The target is a bacterial cupin domain-containing protein.

Target sequence: MSASIFTHLDDNHPGPWNPHPAFTGVSLKATLCGADTNNAFSAHLVRIDPGCVIGMHTHETQCELHEVAEGSGQCVLAGEVLDYAPGVSAVMPVGAAHEVRAGKNGLKILAKFVPPLV

Starting minibinder sequence: GPVEWAKRAIEQLEKNMKEGHYDFVAYLVVMAKENIEADPEFQKDEEAIELLLEFLDKVGEALKSGKLKFTKLQLKIYEEAKKEVKKALKEVRQ

Predicted structure:
Amino acid sequence: MSASIFTHLDDNHPGPWNPHPAFTGVSLKATLCGADTNNAFSAHLVRIDPGCVIGMHTHETQCELHEVAEGSGQCVLAGEVLDYAPGVSAVMPVGAAHEVRAGKNGLKILAKFVPPLV
Amino acid sequence: GPVEWAKRAIEQLEKNMKEGHYDFVAYLVVMAKENIEADPEFQKDEEAIELLLEFLDKVGEALKSGKLKFTKLQLKIYEEAKKEVKKALKEVRQ
Repeated sequence: MSASIFTHLDDNHPGPWNPHPAFTGVSLKATLCGADTNNAFSAHLVRIDPGCVIGMHTHETQCELHEVAEGSGQCVLAGEVLDYAPGVSAVMPVGAAHEVRAGKNGLKILAKFVPPLV
Repeated sequence: GPVEWAKRAIEQLEKNMKEGHYDFVAYLVVMAKENIEADPEFQKDEEAIELLLEFLDKVGEALKSGKLKFTKLQLKIYEEAKKEVKKALKEVRQ
């Protein structure tokens, strides 16, 4: 399957939503892996159901970019809270512990990892 | 907890292999590696570590059979995950 020059941040991206093994109400869809981007980045859709949480975690070798597409919530990074709403973006530095909390309308986030996570 | 995570990872591996959705399997391996490297509760839970090894052995079987194909990066992550899980198992059994 060749990479497309177009990708979508919505449910129209092909492939299934997969439940996160640790976090209830969190679903993931891989859109691009490193091989698709000449080893530059990987990209993932993240859906968090209302009131659900991606608990505190780190990525020891990747910087992670969040771009909020839908919904509302909060990200906790280094003890600081940033409100998430459509159009907000945030960078999770390498090794920085962070947590994402969906509000009553849930959250959809496009996440990118540099270097690629997968 | 760690045991529940590992059991769900095995279930999701089996479901994704059965349905032909192989790209998520690489992500499950990344999560396994992150857990064993960074989560003290995982590192001290022998049962969970044994299940992680079982998970990785099943991934290995799928790779050997040709049903699952990883990129060079994904293979590197897989080999590192196996090494770390085996190290953790040895340490918890001391």

Every structure and every change in binding described here is computed, not measured.

The first candidate, Q12D+M31I, is predicted to bind far more weakly than the starting design, which remains the incumbent. In the binder's first helix, Gln12 rests against target Pro19 and hydrogen-bonds to its backbone, while Met31, in the second helix, lies against target His20 and Pro21. The candidate cannot be placed reliably on the target. Aspartate lacks glutamine's donor group and isoleucine lacks methionine's reach, so either edit could be responsible.

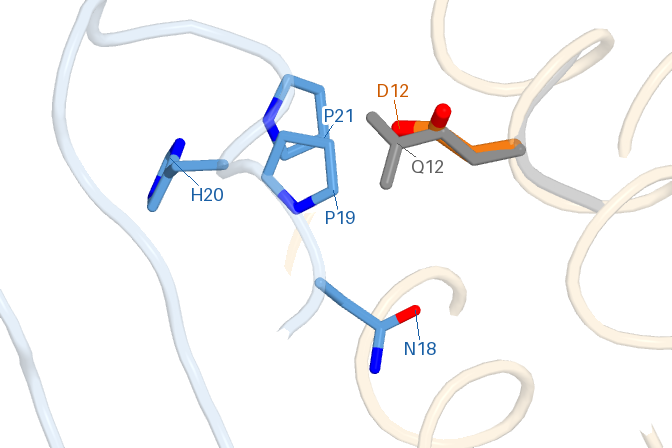
Q12D is overlaid on the incumbent's pose, with the old side chain gray, the new one orange and target Asn18, Pro19, His20 and Pro21 blue. Each close-up shows one of several predicted models, with close polar atoms joined by dashes; some don't hold up in repeat predictions, and the text doesn't count them.

Swap in L28V+M31I and the modelled binding ends up much weaker. Binder Leu28 and Met31 both meet target Pro21 from the second helix, and no dependable arrangement emerges for their replacements. Two β-branched side chains may fit the proline poorly or strain the helix. M31I is common to both losses so far, but neither isolates it.

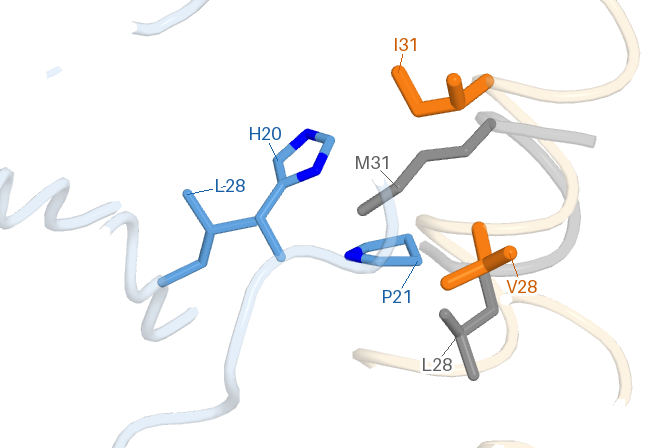
L28V+M31I is shown with target His20, Pro21 and Leu28.

The predicted effect of H21K, judged against the incumbent, is a large reduction in binding. Binder His21 sits in a loop and leans on target Pro16, whereas the lysine's position is uncertain. A flat ring plausibly covers proline better than a flexible, charged chain does.

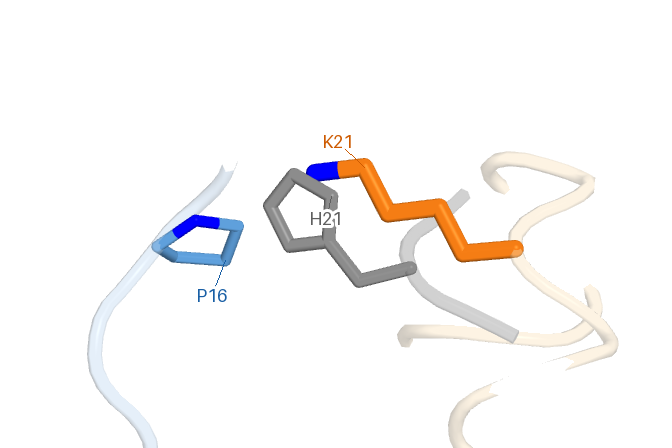
H21K is shown beside target Pro16.

F24Q+L73Q is computed to be highly unfavorable for binding. Binder Phe24, in the second helix, contacts target Asn18 and Leu28, and binder Leu73, in the fifth, contacts target Pro116 and Val118. With both made polar, no convincing complex forms. Lost hydrophobic contact is a likely cause, though the two edits cannot be weighed separately.

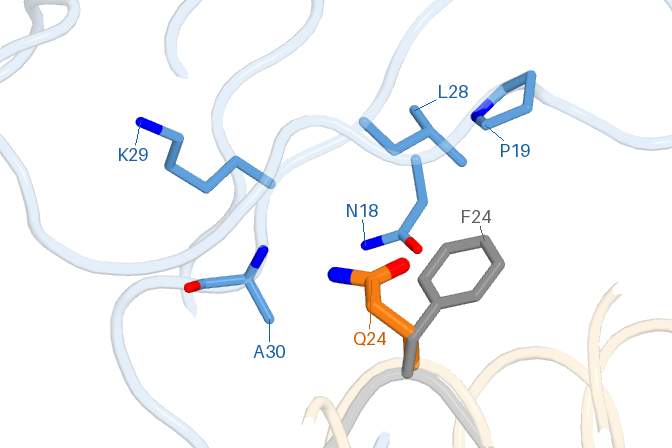
F24Q is overlaid on the incumbent's pose near target Asn18, Pro19, Leu28 and Ala30.

The candidate carrying H21K+E34N is expected to bind far more weakly than the incumbent. It replaces both the histidine against target Pro16 and the second-helix glutamate that hydrogen-bonds to target His59, and its placement is unresolved. Since H21K alone already causes a large loss, this says little about binder Glu34.

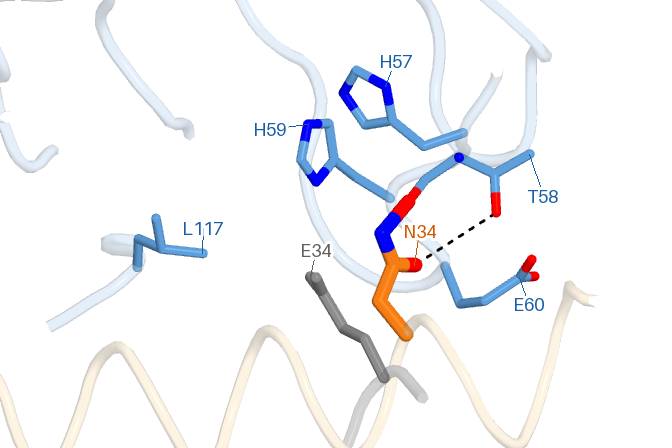
E34N is shown with target His57, His59, Glu60 and Leu117.

With I77M, predicted binding ends up weaker. Binder Ile77, in the fifth helix, only grazes target Leu117, and the methionine version has no trustworthy placement. So slight a contact does not explain the loss.

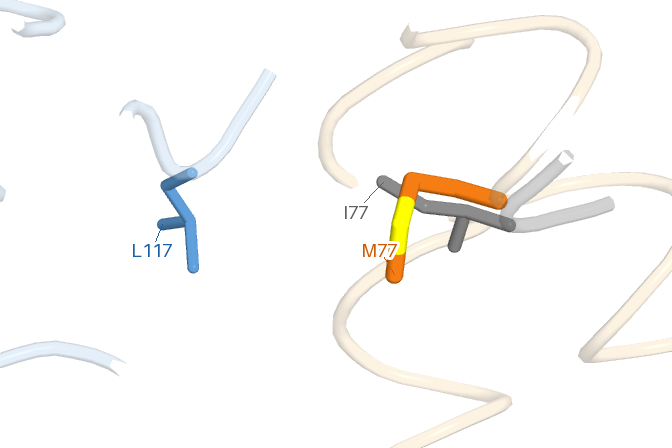
I77M is shown beside target Leu117.

The computed effect of Y27E is an improvement in binding, and this candidate becomes the incumbent. Tyr27, in the binder's second helix, lies against target Leu28, Leu117 and Val118. Glutamate trades those contacts for target His44, touching it and forming a hydrogen bond. Elsewhere, binder Ala26 gains contact with target Val118, and binder Leu73 loses target Pro116. A carboxylate is a good partner for a histidine NH, which suggests that this pairing is worth more than the tyrosine's packing.

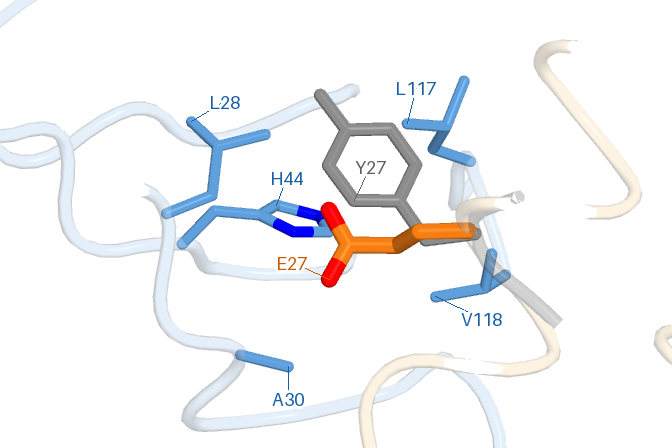
Y27E is shown among target Leu28, Ala30, His44, Leu117 and Val118.

R8Y is predicted to be strongly unfavorable for binding. Arg8, in the binder's first helix, lies along target Pro21 and hydrogen-bonds to its backbone. The tyrosine candidate finds no clear docking position, perhaps because a broad, rigid ring cannot be accommodated so near this target loop.

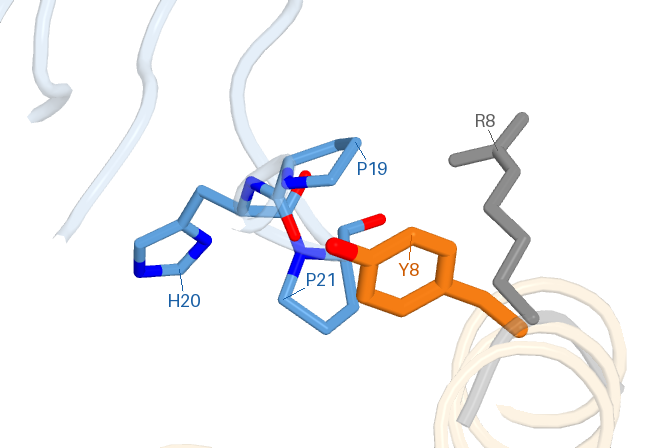
R8Y is overlaid on the incumbent's pose beside target Pro19, His20 and Pro21.

The E27F candidate is modelled as binding far more weakly than the incumbent. Phenylalanine cannot keep the hydrogen bond from binder Glu27 to target His44, and its own contacts are undetermined. The position appears to need a polar group, which even the original tyrosine offers.

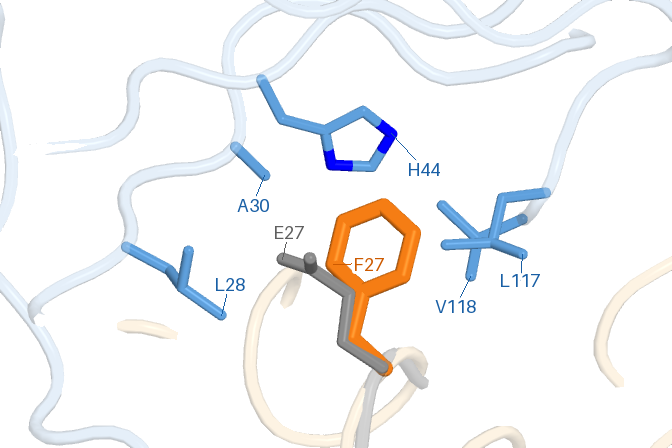
E27F is overlaid on the incumbent's pose among target Leu28, His44, Leu117 and Val118.

Swap in R8S+I77L and the expected binding is weaker. Binder Ser8 still touches target Pro21 but lacks arginine's hydrogen bond, while binder Leu77 merely brushes target Leu117 and Val118. Binder Asp23 now meets target Cys33 and comes close to the like charge of target Asp36. That repulsion may contribute, but the loss cannot be assigned to either edit.

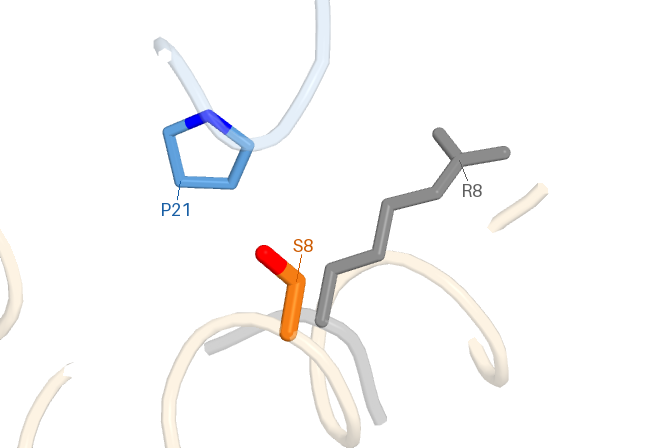
R8S is shown beside target Pro21.

The effect of F24L on predicted binding is a large reduction. The ring of binder Phe24 spans target Asn18 and Leu28, and with leucine the complex is no longer well defined. Because leucine is also nonpolar, hydrophobicity alone seems insufficient here: the ring's size or flat face probably matters.

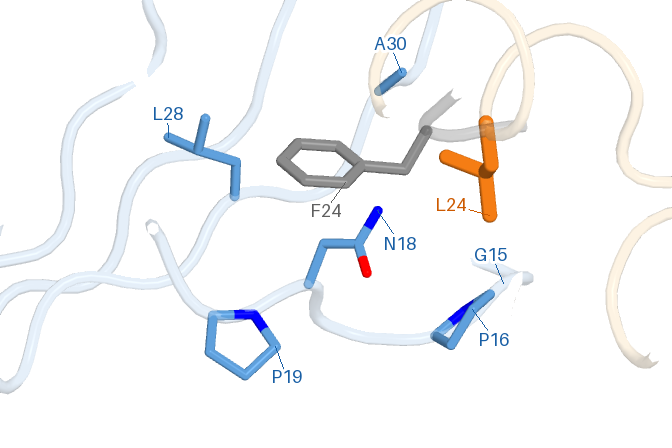
F24L is shown with target Pro16, Asn18, Pro19, Leu28 and Ala30.

V30S is computed to be favorable for binding and joins Y27E in the incumbent. Val30, in the binder's second helix, presses on target Leu117, whereas serine only skims that residue and Val118. Binder Leu73 regains target Pro116, and binder Glu27 keeps its hydrogen bond to target His44 while losing its packing there. The smaller side chain may let neighboring residues settle, although the contacts give no clear explanation.

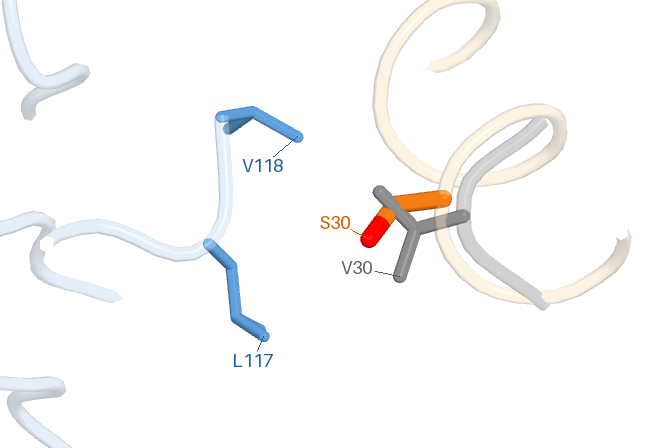
V30S is shown beside target Leu117 and Val118.

The E27D candidate is predicted to bind about as strongly as the incumbent, which keeps Glu27. Aspartate makes the same hydrogen bond to target His44 despite being one methylene shorter. The carboxylate seems to matter more than the length of the chain carrying it.

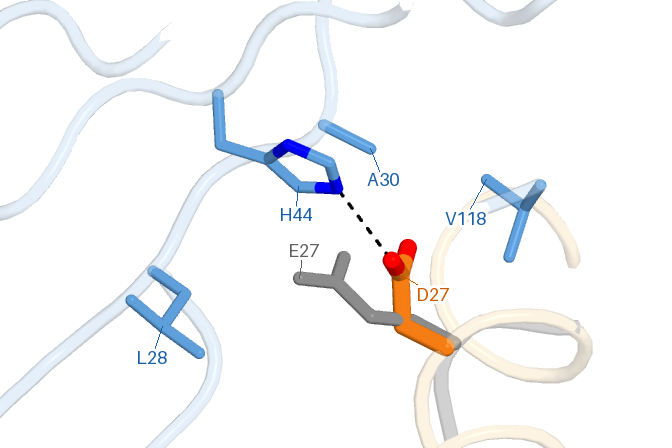
E27D is shown among target Leu28, Ala30, His44 and Val118.

With I77E, modelled binding ends up far weaker. Binder Ile77 makes only glancing contact with target Leu117 and Val118, and the glutamate candidate cannot be positioned with confidence. A charge may be costly beside these nonpolar residues, or isoleucine may support the binder's own fold.

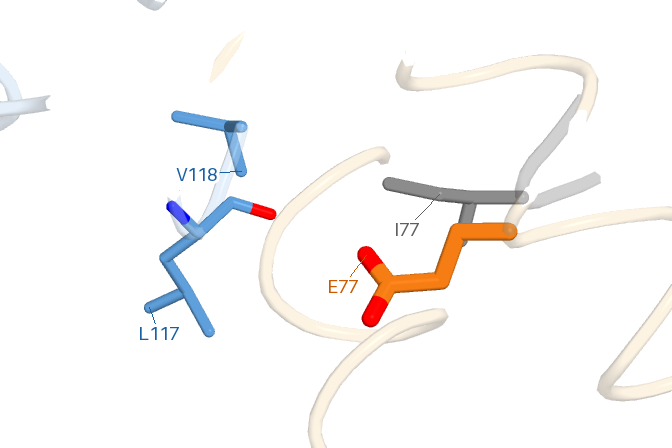
I77E is shown beside target Leu117 and Val118.

Judged against the incumbent, the predicted effect of M31L is a large reduction in binding. Binder Met31 fits against target His20 and Pro21, but leucine scarcely reaches either, and a new contact between binder Ser30 and target Leu117 does not compensate. Methionine's long, unbranched chain appears to suit this spot, consistent with the losses in both candidates containing M31I.

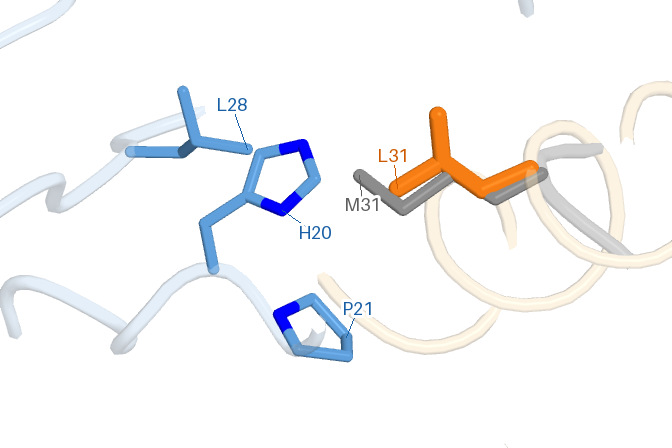
M31L is shown with target His20, Pro21 and Leu28.

R8A+Q12I is computed to be favorable for binding, and both edits enter the incumbent. The first helix gives up its hydrogen bonds to the backbone of target Pro19 and Pro21. Binder Ala8 still touches target Pro21, however, and binder Ile12 spreads across target Asn18, Pro19 and Pro21. Binder Ile77 also closes on target Val118, while binder Leu28 loses target Pro21. Broader nonpolar coverage of the prolines plausibly outweighs the lost bonds, though neither edit can be credited alone.

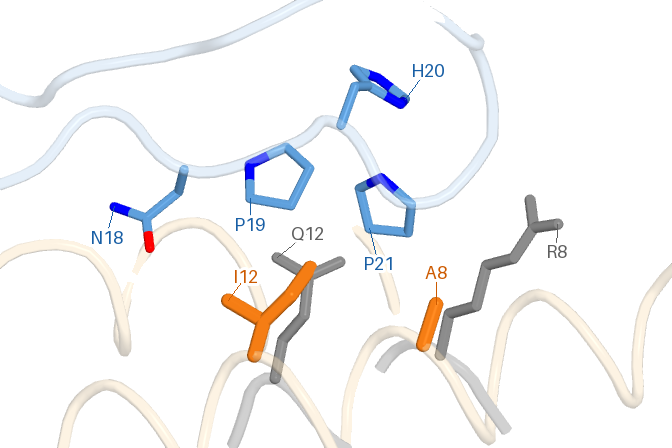
R8A+Q12I is shown with target Asn18, Pro19, His20 and Pro21.

The best design overall is R8A+Q12I+Y27E+V30S, which has a confidently modelled interface and is predicted to bind far more strongly than the starting design.

Final sequence: GPVEWAKAAIEILEKNMKEGHYDFVAELVSMAKENIEADPEFQKDEEAIELLLEFLDKVGEALKSGKLKFTKLQLKIYEEAKKEVKKALKEVRQ

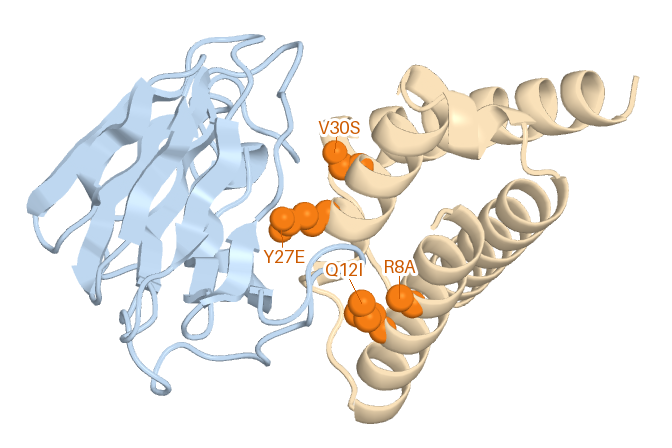
The whole final complex is shown with the target pale blue, the binder pale orange and the side chains that differ from the start as orange spheres.

The predictions favor a binder that covers two largely nonpolar loop patches on the target and offers a polar partner to target His44. On the patch from target Pro16 to Ala22, binder Trp5, Ala8, Ile12 and Met31 gather around target Pro21. Binder His21 covers target Pro16, binder Phe24 bridges target Asn18 and Leu28, and binder Asn16 hydrogen-bonds to target Asn18. The favored binder side chains are rings at positions 21 and 24, methionine at 31, and a small residue at 8 paired with a hydrophobic one at 12.

At binder position 27, the predictions favor a carboxylate of either length. On the second patch, binder Ala26, Leu73, Gln74 and Ile77 surround target Val118, with serine preferred to valine at nearby position 30. Binder Thr71 adds a contact with target Ala35. Positions 5, 16, 26, 71 and 74 of the binder are never edited, so their preferences remain unknown.

The binder edits that the predictions disfavor are an aromatic ring at 8 or 27, lysine at 21, and methionine or glutamate at 77. Even seemingly conservative edits call for caution, since leucine in place of either Phe24 or Met31 sharply weakens predicted binding.